# Designing a minibinder against an NlpC/P60 domain-containing protein

The target is an NlpC/P60 domain-containing protein from Bacteroidia.

Target sequence: MKSLQRILWVLFTAFTLLFFSCSKKQIPVSSGQYTPAAANAEMQHFMNGGVERNLDTGRKKPKQIIRTAGKYIGTPHCMGGTTKKCMDCSGLTYVSFAKHKITIPRNSQEQARYGQIIFNPGDLKKGDLVFFTKSYSTSDYITHVGIYLGNGKFIHASTSNGVIETPLNNPWWGQRFVFGTRVF

Starting binder sequence: MTARERRREELRLEMFEFYLELRLYMTPADIAELNRLYKSGTPEEMERLLARLYEKYRPYAGQ

Backbone model:
Amino acid sequence: MKSLQRILWVLFTAFTLLFFSCSKKQIPVSSGQYTPAAANAEMQHFMNGGVERNLDTGRKKPKQIIRTAGKYIGTPHCMGGTTKKCMDCSGLTYVSFAKHKITIPRNSQEQARYGQIIFNPGDLKKGDLVFFTKSYSTSDYITHVGIYLGNGKFIHASTSNGVIETPLNNPWWGQRFVFGTRVF
Amino acid sequence: MTARERRREELRLEMFEFYLELRLYMTPADIAELNRLYKSGTPEEMERLLARLYEKYRPYAGQ
């Protein structure tokens, strides 16, 4: 009969009113309680190392770096690699610049500290570096890097496909894109 | 470096930090304006933008 459902409904509404009243209590305004400490710690660690450092590219042009990176298409992925046998994401950028006597850091997070920051993908130009977060589990904020080719595409050494060209509007990579840098 | 130039660089870093924290909640229009002023804004324009962005995005801060 409906008597039990009415009792249950009254108890449910009374419980939701009490729950609703309790849920209106503000979380204390201490910064540590409303901010996920681990996520902010990774970003803060990145920020503390500085950004927009100058990179001396001499007289080299973006096209030269892009052409060199293109020679590695099809190279399989491996952590720490910098050769046609295998390479990782920052290894591709590292070796592509090194072939032109330009030294950049070995890992992607330190590479992200160099060049003029570009927030809007529409303002990217050929040769800009493109940086991503959360592409794998790590304590680093910046986890992946590629070279922008123009026309909405970048070249990178992916874990699953090796060195390939990928659209920046790919849903998985687009969600992880953070910013680009212009070093030229 | 002049005091004005130093202030501009401080504001550029503040704008970048704001972006990193809140980018997933920001509208494309706000990202475009932040990017525009980051490149070529005056300190006064940057201060006004940051004041507006702080107020607009306060509910999302610390998410």

All structures and binding outcomes here are computed predictions, not measurements.

1. The first variant combines F16K and E21Q in the binder's first helix. F16 nestles among target F46, M47, V51, I117, F119 and F179, while E21 only grazes target M43. The variant is predicted to underperform the starting design by far. K16 forms a salt bridge with target E52 but keeps only M47 and V51 of those neighbours, and Q21 remains peripheral. Lost hydrophobic contact is the likely cost, though the two substitutions are not separated here.

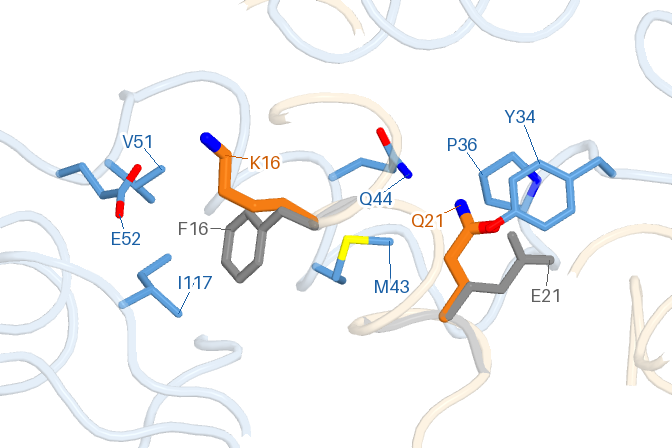
F16K and E21Q with target M43, V51, E52 and I117; old side chains are gray, new ones orange and target residues blue. Only one of the repeated predictions is pictured each time, with dashes for its possible hydrogen bonds; the text goes by what most predictions agree on, which may be fewer bonds.

2. G62Y replaces a glycine in the binder's tail that brushes target T35. Predicted binding stays about level, so the starting design is kept. Y62 finds no lasting partner, which probably explains why the ring adds nothing.

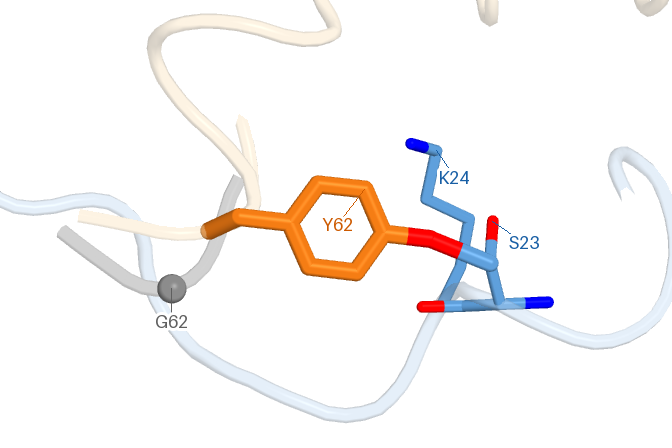
G62Y with target S23 and K24.

3. Y19E replaces a first-helix tyrosine that lies against target F119 and V178 and hydrogen-bonds to the V178 backbone. The binder is predicted to bind far less tightly and cannot be placed reliably. A carboxylate is probably a poor substitute for a ring beside these nonpolar side chains.

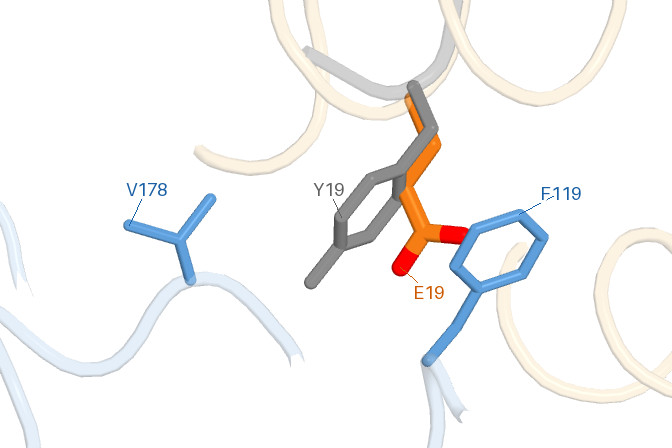
Y19E with target F119 and V178.

4. Y38L alters the second helix, where Y38 touches target E52, I117 and F119 and hydrogen-bonds to E52. The variant falls far behind the starting design in predicted binding. L38 reaches only F119, and in the shifted pose binder N35 loses its hydrogen bond to target D123. Despite new contacts elsewhere, leucine seems too short to do the tyrosine's job.

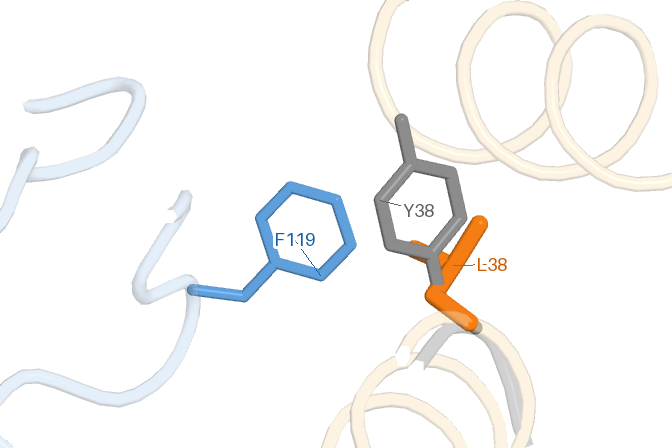
Y38L with target F119.

5. Y19H puts a different side chain beside target F119 and V178. Predicted binding rises, making this the best design so far. H19 keeps the F119 contact and the hydrogen bond to the V178 backbone, but rests less on V178 itself. A smaller polar ring may fit better, although the contacts alone do not explain the gain.

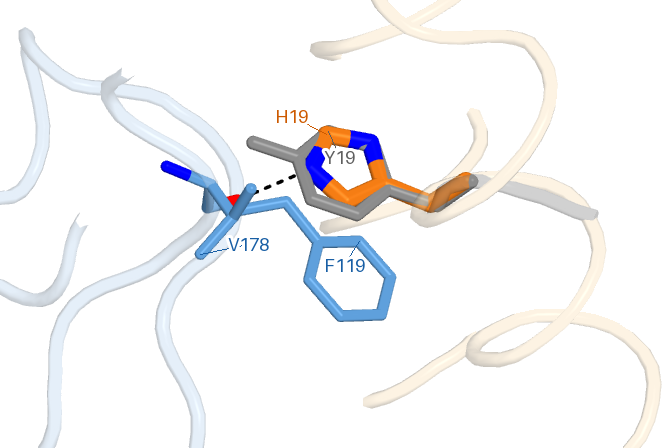
Y19H with target F119 and V178.

6. L22D changes a first-helix leucine that has no consistent contact with the target. The model has the binder holding far less tightly, and the substitution is dropped. D22 makes no lasting contact either, so the explanation may lie within the binder: aspartate is a poor helix former and cannot replace a leucine's hydrophobic packing.

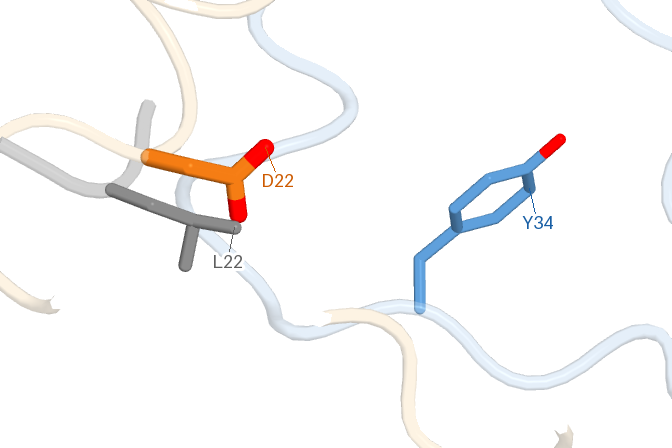
L22D with target Y34.

7. R12E reverses the charge of a first-helix arginine that forms a salt bridge with target E52. The variant is predicted to underperform the best design so far. E12 sits close to E52, so an attraction has probably become a repulsion.

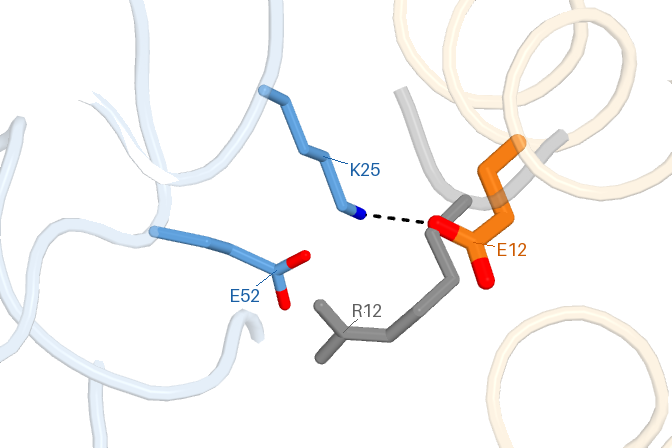
R12E with target K25 and E52.

8. F18W and L24T come together in the first helix, where F18 leans on target Y34 and L24 on target Q175. Predicted binding drops. W18 adds contact with target P36 and a hydrogen bond to the Y34 backbone, but T24 hardly reaches Q175, and binder E17 loses its hydrogen bond to target Q44. The losses may outweigh the gains, though neither substitution can be blamed individually.

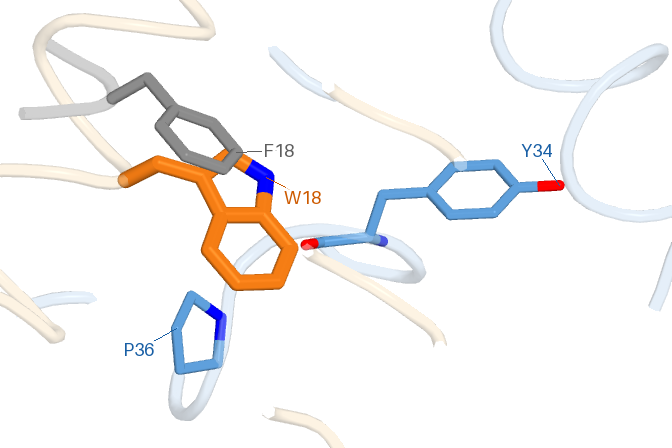
F18W with target Y34 and P36.

9. R23E replaces a first-helix arginine that hydrogen-bonds to the backbone of target Q175 and F177 and lies along V178. The binder is expected to bind far less tightly, and no reliable pose emerges. Arginine can donate hydrogen bonds to backbone carbonyls, whereas the shorter glutamate cannot, which likely removes an anchor.

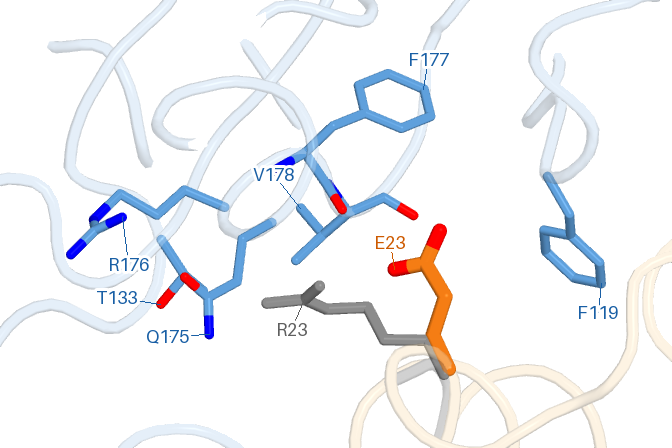
R23E with target Q175, F177 and V178.

10. This variant pairs L20H with M46I. L20 touches target M43, F46, M47, Y141 and F179, while binder M46, in the third helix, has no regular target partner. The variant is predicted to outperform the best design so far, and both substitutions are carried forward. H20 meets target A39, M43 and Y141 and hydrogen-bonds to Y141; I46 stays off the interface. As the pose shifts, binder F16 trades target F46 and V51 for M43 and Y141, and binder H19 loses its hydrogen bond. The new polar contact may help, but the credit belongs to the pair.

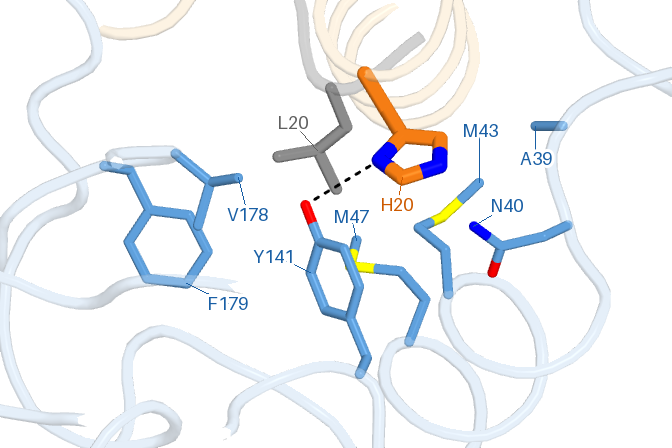
L20H with target A39, M43 and Y141.

11. I31L and N35A both alter the second helix, where I31 and N35 rest against target F119 and N120. N35 also hydrogen-bonds to target D123 and the F119 backbone. Computed binding drops, so neither is kept. L31 retains both neighbours, while A35 only skims the surface and makes neither hydrogen bond. That loss is the likelier cause, though L31 may contribute.

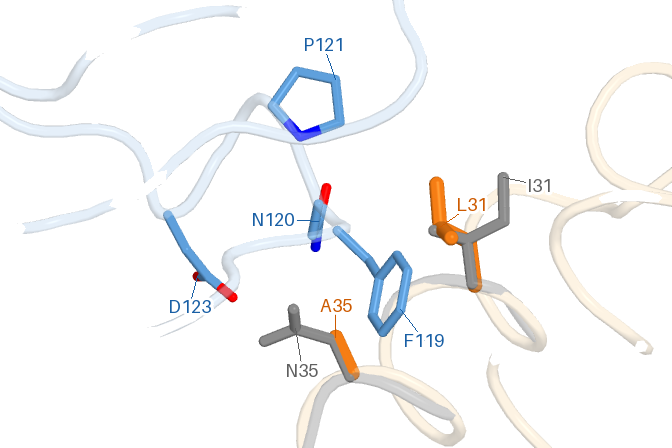
N35A and I31L with target F119, N120 and D123.

12. F16K is now made alone, with F16 surrounded by target M43, M47, I117, F119, Y141 and F179. The binder is predicted to bind far less tightly and has no dependable placement. The lysine is thus damaging without E21Q, probably because it puts a charge into a hydrophobic pocket suited to a ring.

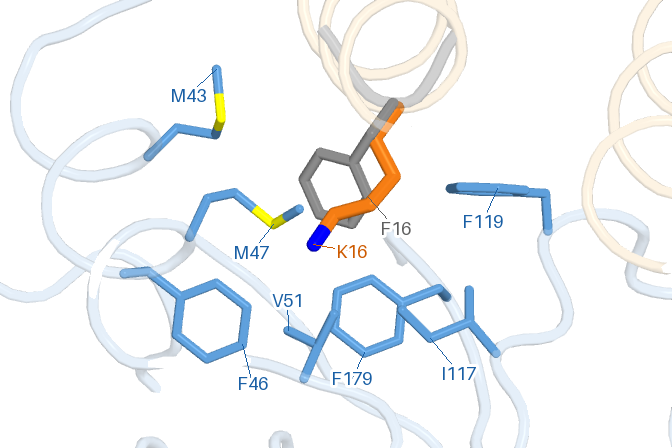
F16K with target M43, M47, I117, F119 and F179.

13. N35S shortens the side chain that touches target N120 and hydrogen-bonds to D123 and the F119 backbone. In the prediction this variant outperforms the best design so far and takes its place. S35 gives up D123 but hydrogen-bonds to the backbone of both F119 and N120. Serine's hydroxyl seems to have the right reach for this loop, and offers bonds that alanine cannot.

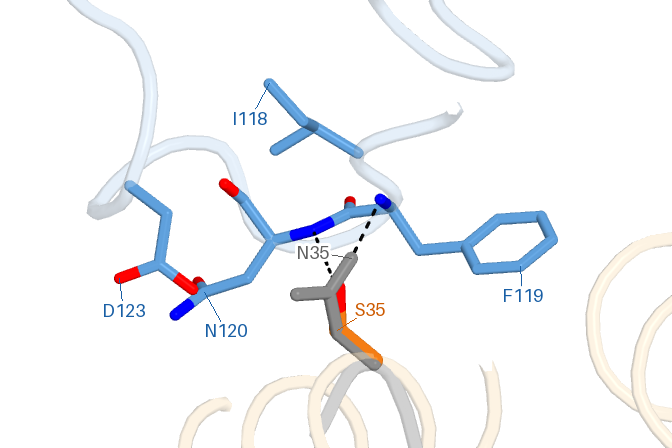
N35S with target F119, N120 and D123.

14. H19V removes the ring that now sits against target F119 and V178. Predicted binding drops steeply. V19 touches only F119, while binder R23 slips off V178 and binder I31 and S35 lose their packing against F119. With tyrosine and histidine both favored over glutamate and valine, this position seems to need a ring, perhaps to seat the neighbouring residues too.

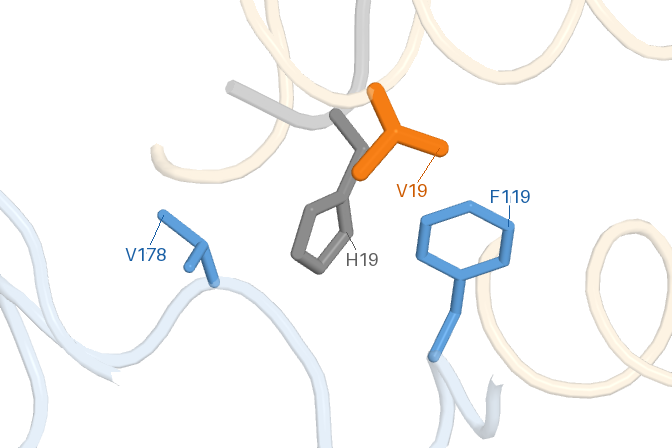
H19V with target F119 and V178.

15. R12E is made in the current design, where R12 still pairs with target E52. The binder is expected to bind far less tightly. E12 again faces a like charge, and binder I31 also loses contact with target F119. Repulsion from E52 is the likely reason in both backgrounds.

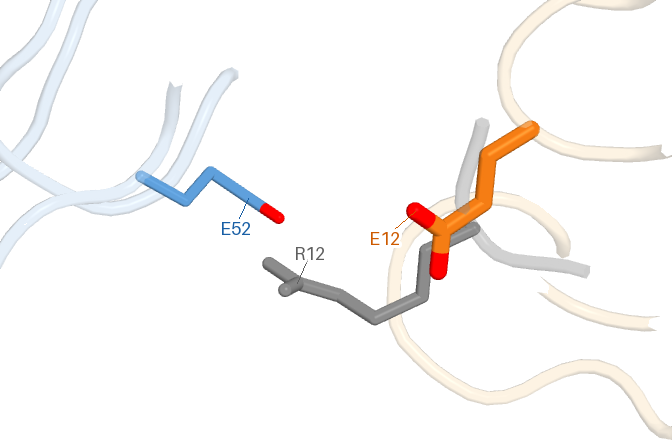
R12E with target E52.

16. G62E places an acid in the tail, where the glycine now grazes target Y34. The variant is predicted to perform like the best design so far and is not adopted. E62 has no persistent partner, suggesting that this position contributes little.

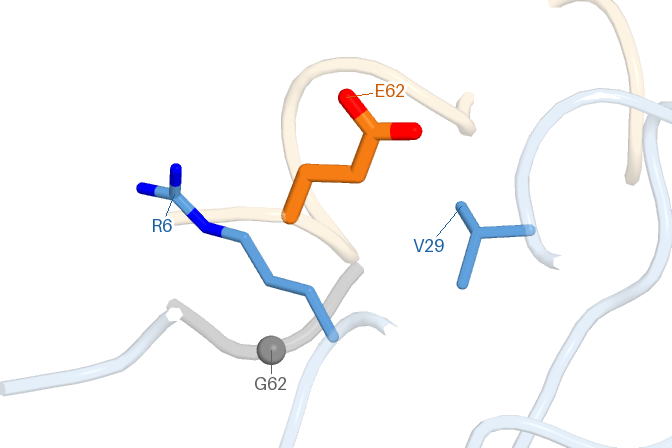
G62E with target R6 and V29.

17. A3E is combined with G62E. A3, at the start of the first helix, has no stable target contact, and G62 only brushes target Y34. Modelled binding stays about level, and neither is kept. Neither glutamate engages the target, so the added charge is probably too remote to matter.

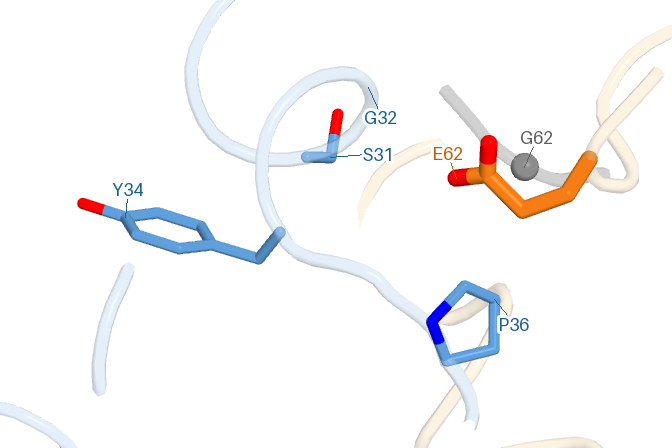
G62E with target S31, G32, Y34 and P36.

18. Q63L changes the binder's terminal residue, which has no regular contact with the target. The binder is predicted to bind about as tightly, so the glutamine stays. L63 finds no lasting partner either, and a new contact between binder F18 and target Y34 brings no evident benefit.

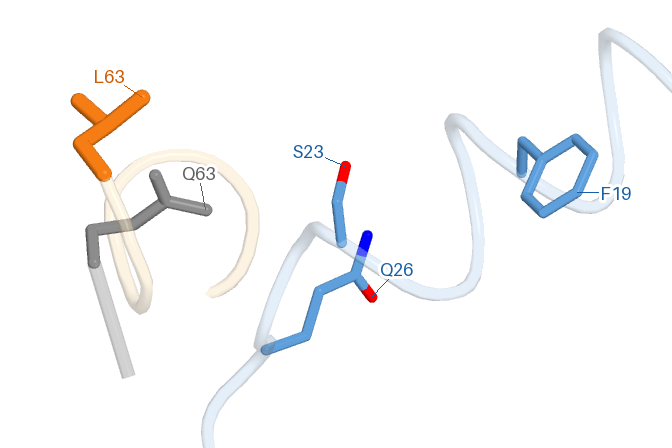
Q63L with target F19, S23 and Q26.

The best design overall is variant 13, which carries Y19H, L20H, N35S and M46I and is predicted to bind far better than the starting design.

Final binder sequence: MTARERRREELRLEMFEFHHELRLYMTPADIAELSRLYKSGTPEEIERLLARLYEKYRPYAGQ

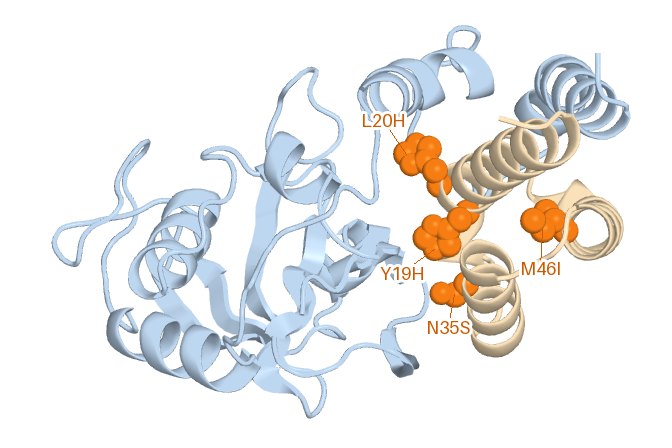
The final complex, with the target pale blue, the binder pale orange and the side chains that differ from the start as orange spheres.

The predictions favor a binder built around target F119 and its hydrophobic neighbours. They favor phenylalanine at binder position 16, filling the pocket of target M43, M47, I117, F119, Y141 and F179; a ring at 19, preferably histidine, against target F119 and V178; and tyrosine at 38 over target I117 and F119. Binder I31 and L34 also cover F119.

Around this core, the favored polar residues are arginine at 12 for target E52, arginine at 23 for the backbone of target Q175 and F177, and serine at 35 for the backbone of target F119 and N120. Histidine at 20, beside target N40, M43 and Y141, is supported only together with I46.

The predictions argue against lysine at 16, acids at 12, 19, 22 or 23, and aliphatic replacements for the rings at 19 and 38. The pairs F18W with L24T and I31L with N35A are also disfavored. The substitutions tried at the binder's ends, positions 3, 62 and 63, make little predicted difference.